Mutating a minibinder against bacterial inositol-1-monophosphatase

Our target is a bacterial inositol-1-monophosphatase: MHPILNIATIAAKEAGEFIANQLNNIDRISIEEKGRNDYVSEVDKHAEQIIIDTIRKYYPEHSIKAEESGHHKTDSDFEWIIDPLDGTTNFLHQFPQFAVSIAVTEKGRLTHGVVYDPLKDELFSASRGEGARLNNYRIRVSEQKTLQNALMATGIPYYDFDYVDAYLESLKQFMLSTAGIRRAGSAALDLAYVACGRVDGYWELKLKPWDIAAGALIVMEAGGLVTDFKGGNNFLESGNLIAANGKMLKEMAKIIGQTIPEEYRR

Our starting design is an 81-residue minibinder: DDDDEDESFYNLTKAHLYALKAGLVALTDADAFRRYYEQAKGYASKLDLEDREFYYNYYKAQAESGESFFTEEELRELFGL

The site on the target includes a strand carrying L225 and T227, helices bearing M220, E221, K247, K250 and K254, and loops holding R128, R140, K145 and N233. Every target residue we discuss is numbered above 100, and every mutation is in the binder. Everything said here about structures and binding comes from computational prediction rather than measurement. We build each mutant on the best design so far, the current lead, and compare the two.

Q: True or false: with F to S at position 54 and G to Q at position 66, the binder is predicted to bind less well than the starting design.

A: True, so we keep the start. The mutations remove an aromatic ring from helix 3 and a flexible glycine from a loop. Neither design can be placed reliably on the target, so contacts offer no explanation.

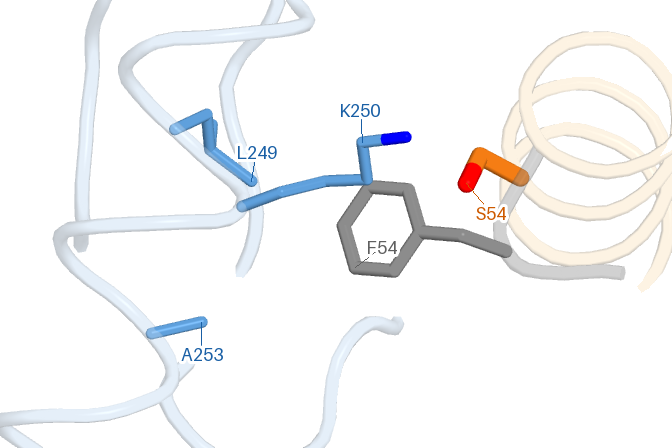
F to S at position 54 near target L249, K250 and A253, with the old side chain gray, the new one orange and target residues blue. In every panel, a dashed line is a polar contact in that particular model; some don't hold up in repeat predictions, and the text doesn't count them.

Q: In predicted binding, is F to Y at position 9 an improvement or a regression?

A: A regression, and the start remains the current lead. Tyrosine adds only a hydroxyl to this helix 1 ring, but with the binder's placement still uncertain, we cannot say why that hurts.

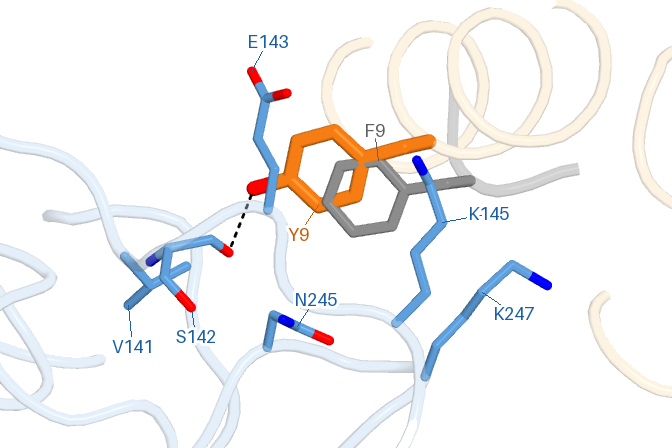
F to Y at position 9, beside target E143, K145, N245 and K247.

Q: Would L to R at position 20 disrupt binding?

A: No, it greatly enhances predicted binding, and we carry it forward. The binder now has a well-defined placement, with R20 on helix 1 lying against target M220 and forming a salt bridge with E221. Leucine cannot pair with a carboxylate, so this polar link plausibly anchors the helix.

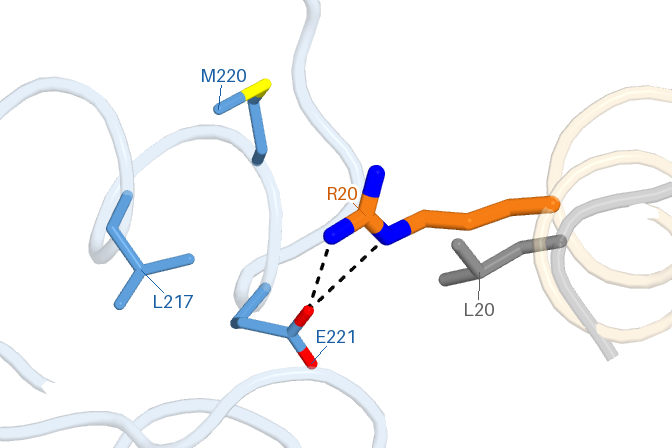
L to R at position 20, with target L217, M220 and E221.

Q: True or false: with F to Q at position 9, the binder falls behind the current lead.

A: False; it is predicted to bind about as well. F9 rests against target E143, K145, N245 and K247, while glutamine keeps only the lysines. The ring's extra contacts appear dispensable, but without a gain we retain F9.

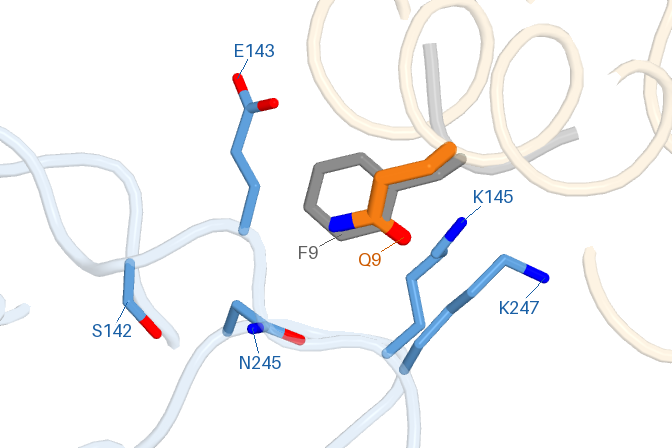
F to Q at position 9, with target E143, K145, N245 and K247.

Q: Is Y to M at position 58, together with Q to N at position 62, an improvement or a regression?

A: A predicted regression, so both helix 3 mutations are dropped. Methionine touches target L225 and T227 as tyrosine does, and asparagine still hydrogen-bonds to N233, through that residue's backbone. A flat ring may cover the strand better, but contacts also shift elsewhere, and we cannot blame either mutation alone.

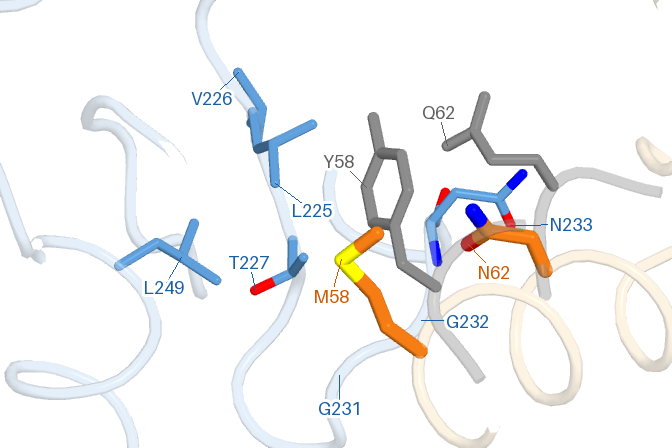
Y to M at position 58 and Q to N at position 62, near target L225, T227 and N233.

Q: Would R to Y at position 20 disrupt binding?

A: No, modelled binding looks undisturbed, and R20 stays. Tyrosine gives up the M220 contact and the salt bridge, but lies against target E221 and hydrogen-bonds to it. This suggests that a polar partner for E221 matters more than a positive charge.

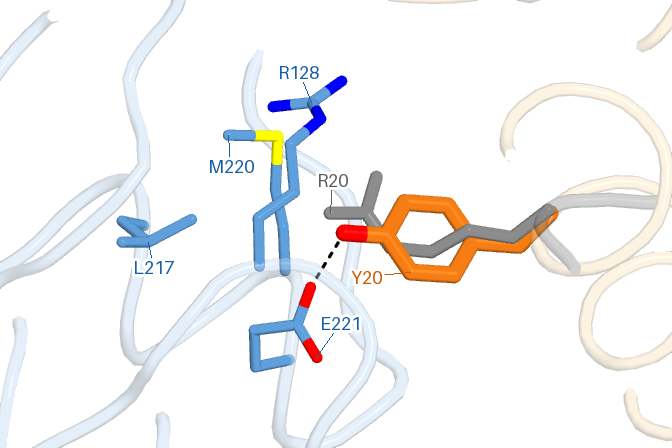
R to Y at position 20, among target R128, M220 and E221.

Q: True or false: with E to R at position 67, the binder no longer matches the current lead.

A: True; predicted binding is far worse, so we keep E67. This loop residue holds target R128 through a salt bridge and a backbone hydrogen bond. Arginine loses both and contacts N233 instead. Reversing the charge near target R128 and R109 probably explains much of the damage.

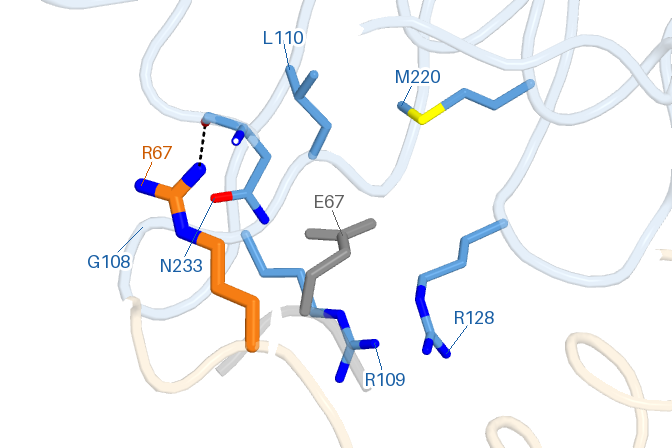
E to R at position 67, with target R109, R128 and N233.

Q: For binding, is E to W at position 50 a step forward or back?

A: A large step back in the prediction, and we discard it. From helix 3, E50 forms salt bridges with target K250 and K254. Tryptophan merely leans on K250, and its bulk apparently cannot replace that charge pairing.

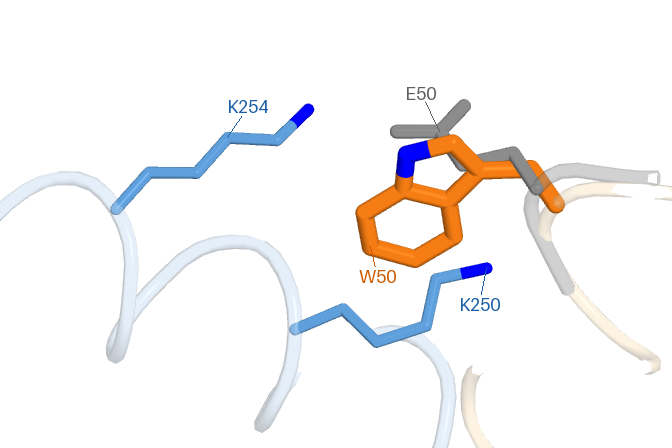
E to W at position 50, beside target K250 and K254.

Q: Would Q to S at position 62 disrupt binding?

A: No, computed binding is about the same, and the current lead stands. Glutamine hydrogen-bonds to target N233, which the shorter serine hardly reaches. That bond seems to contribute little.

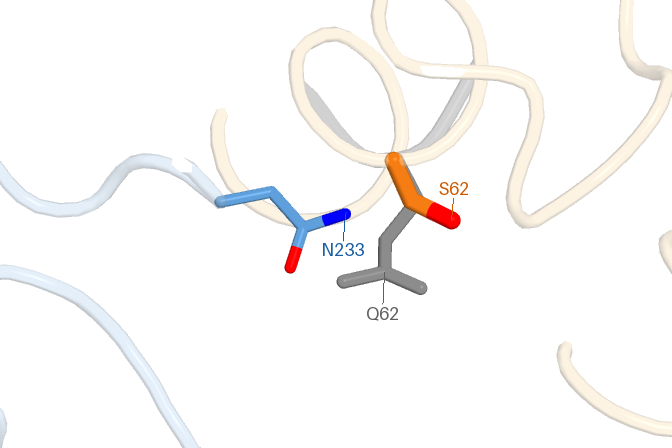
Q to S at position 62, next to target N233.

Q: True or false: G to W at position 66 weakens predicted binding.

A: True, so glycine stays. G66 only grazes target R109, whereas tryptophan settles against it. However, binder Q62 loses its hydrogen bond to N233, and binder E67 its backbone bond to R128. The bulky ring may distort the loop at a cost that outweighs the new contacts.

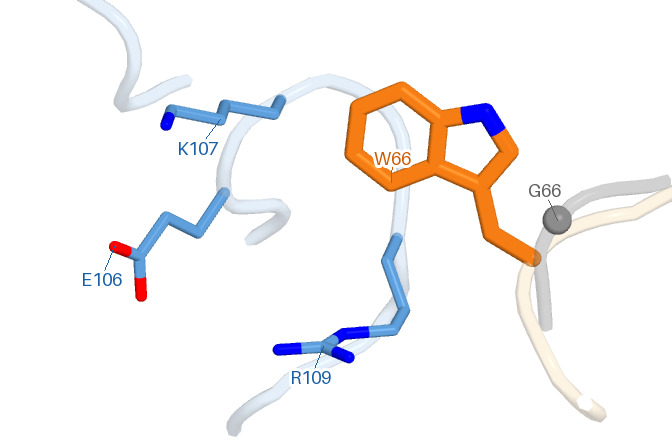
G to W at position 66, near target E106, K107 and R109.

Q: Is S to V at position 68 an improvement or a regression over the current lead?

A: A large predicted improvement, and we adopt it. The contacts do not explain it: both residues only brush target R128, and the one difference, binder R20 coming near the like-charged R128, hardly looks helpful. Branched valine might restrict the loop's shape, but that is conjecture.

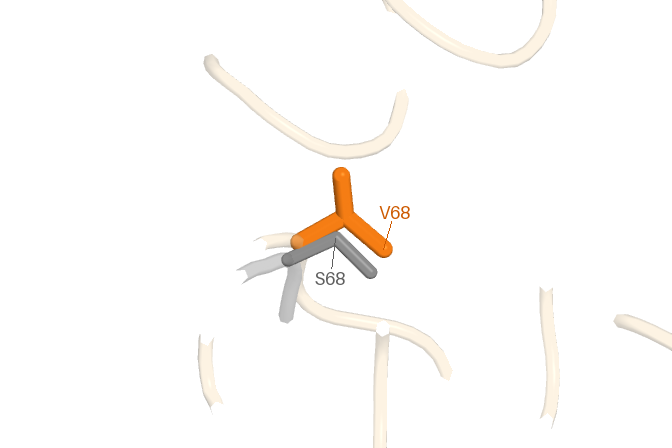
S to V at position 68, with no target residue close enough to draw.

Q: Would E to W at position 67 disrupt binding?

A: No, predicted binding holds level, and E67 remains. Tryptophan loses the salt bridge to target R128 but keeps the backbone bond, adds a hydrogen bond to the G108 backbone, and spreads over R109, L110, M220, N233, F235 and L236. Broad packing seems to repay the lost charge pair, which arginine here fails to do.

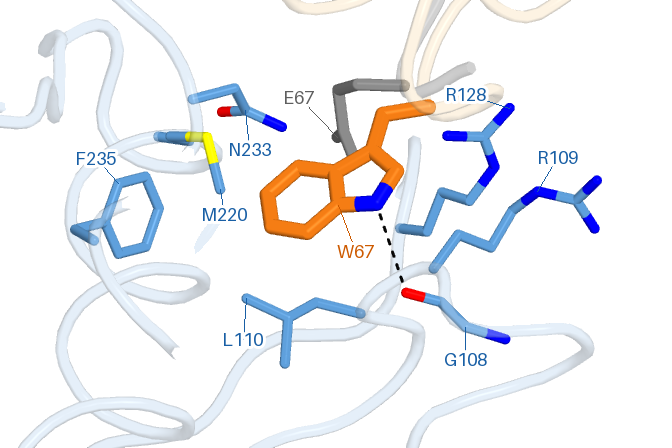
E to W at position 67, among target R109, L110, R128, M220 and F235.

Q: True or false: with L to W at position 12 and L to Y at position 24, the binder falls short of the current lead.

A: True, it is expected to bind less well, and we take neither. On helix 1, W12 keeps leucine's contacts with target G246 and K247 and adds K250. Y24 keeps R128, adding G129 and a hydrogen bond to E221. These gains do not explain the decline, and either mutation could be responsible.

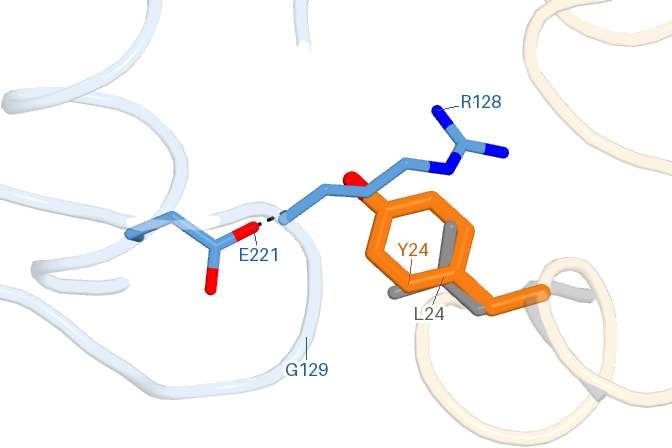
L to Y at position 24, with target R128, G129 and E221.

Q: Is F to Y at position 9, combined with F to L at position 54, an improvement or a regression?

A: A regression in modelled binding, so both phenylalanines stay. Y9 trades contact with target N245 for a hydrogen bond to the S142 backbone. F54 covers target L225, L249 and K250, but leucine reaches only K250. Binder H16 also loses its bond to the G224 backbone. Lost hydrophobic packing is a plausible cause, though Y9 alone also fares worse in the starting design.

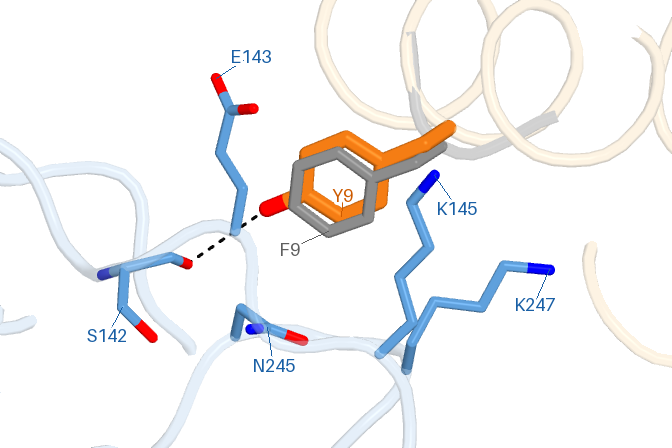
F to Y at position 9, near target S142, E143, K145, N245 and K247.

Q: Would L to M at position 12, with L to D at position 17, disrupt binding?

A: No, the pair enhances predicted binding and joins the current lead. Methionine meets target G246 and K247 just as leucine does. Further along helix 1, L17 has no lasting target contact, while aspartate forms a salt bridge with R140. That bridge is an attractive explanation, but neither mutation is tested alone.

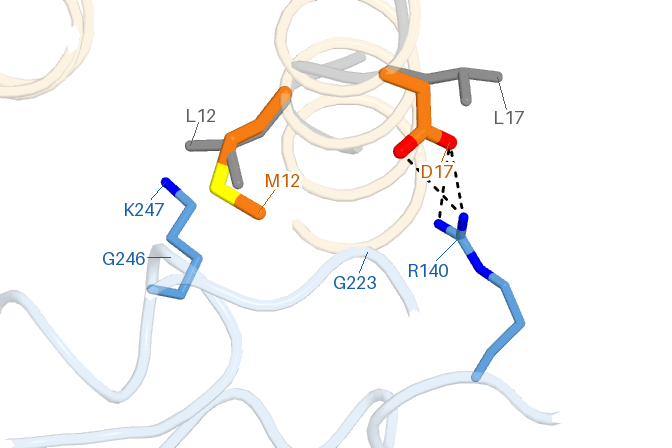
L to M at position 12 and L to D at position 17, with target R140, G246 and K247.

Q: True or false: D to G at position 6 leaves the binder behind the current lead.

A: False; predicted binding is comparable, and we keep D6. Its salt bridge with target K145 disappears, as glycine scarcely touches that lysine. This pair near the binder's N-terminus may be too exposed or mobile to matter much.

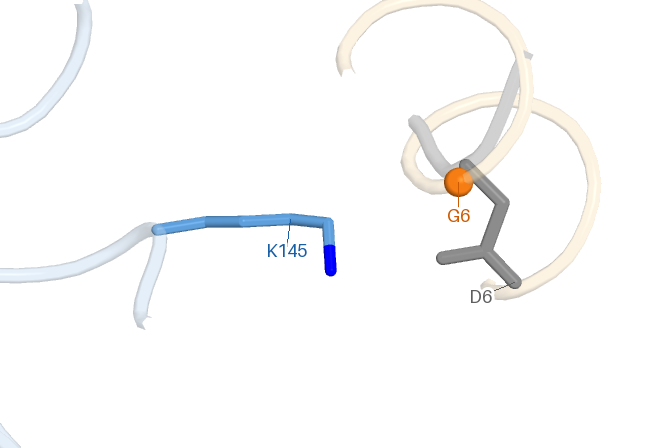
D to G at position 6, beside target K145.

Q: Is L to M at position 24 an improvement or a regression?

A: Neither; it is predicted to perform on par, so L24 stays. Both side chains rest against target R128, and methionine's added contact with G129 brings no evident benefit.

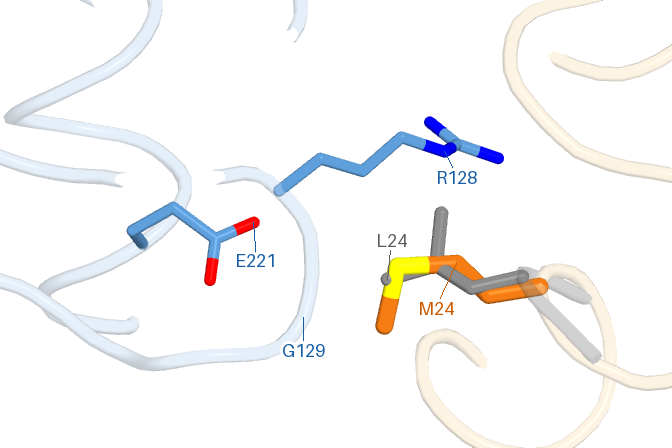
L to M at position 24, near target R128, G129 and E221.

The best design overall carries L to M at position 12, L to D at position 17, L to R at position 20 and S to V at position 68. It is predicted to bind far better than the start, and its sequence is: DDDDEDESFYNMTKAHDYARKAGLVALTDADAFRRYYEQAKGYASKLDLEDREFYYNYYKAQAESGEVFFTEEELRELFGL

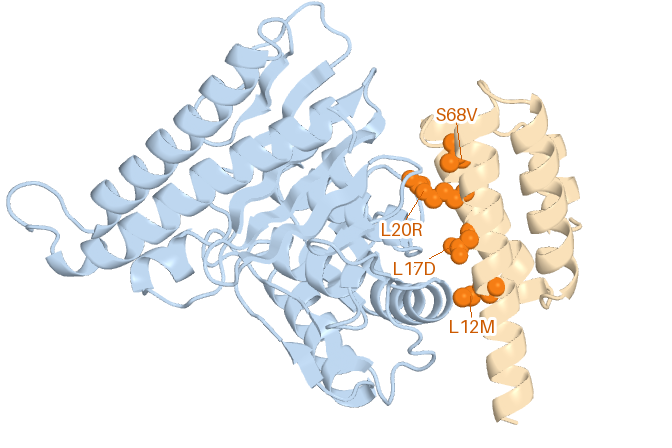
The final complex, with the target pale blue, the binder pale orange and side chains that differ from the start as orange spheres.

So what does this target want? The predictions favor a binder whose position 20 offers target E221 a polar partner, either arginine or tyrosine. They favor acidic side chains facing the target's basic residues, most clearly E50 against K250 and K254, and possibly D17 against R140, which succeeds alongside M12. Position 67 can pair with target R128 as glutamate or pack broadly as tryptophan. Beside it, valine at 68 is strongly preferred to serine, for reasons the contacts leave open.

Between these polar anchors, binder F54 and Y58 cover the patch around target L225. Aromatic rings look worth keeping there, although the evidence comes only from paired mutations. Positions 6, 9, 24 and 62 each tolerate at least one substitution.

The predictions disfavor arginine at 67, tryptophan at 50 or 66, tyrosine at 9, and large aromatics at 12 and 24 together. Extra contacts alone are a poor guide, so check what each new side chain gives up and what it disturbs nearby.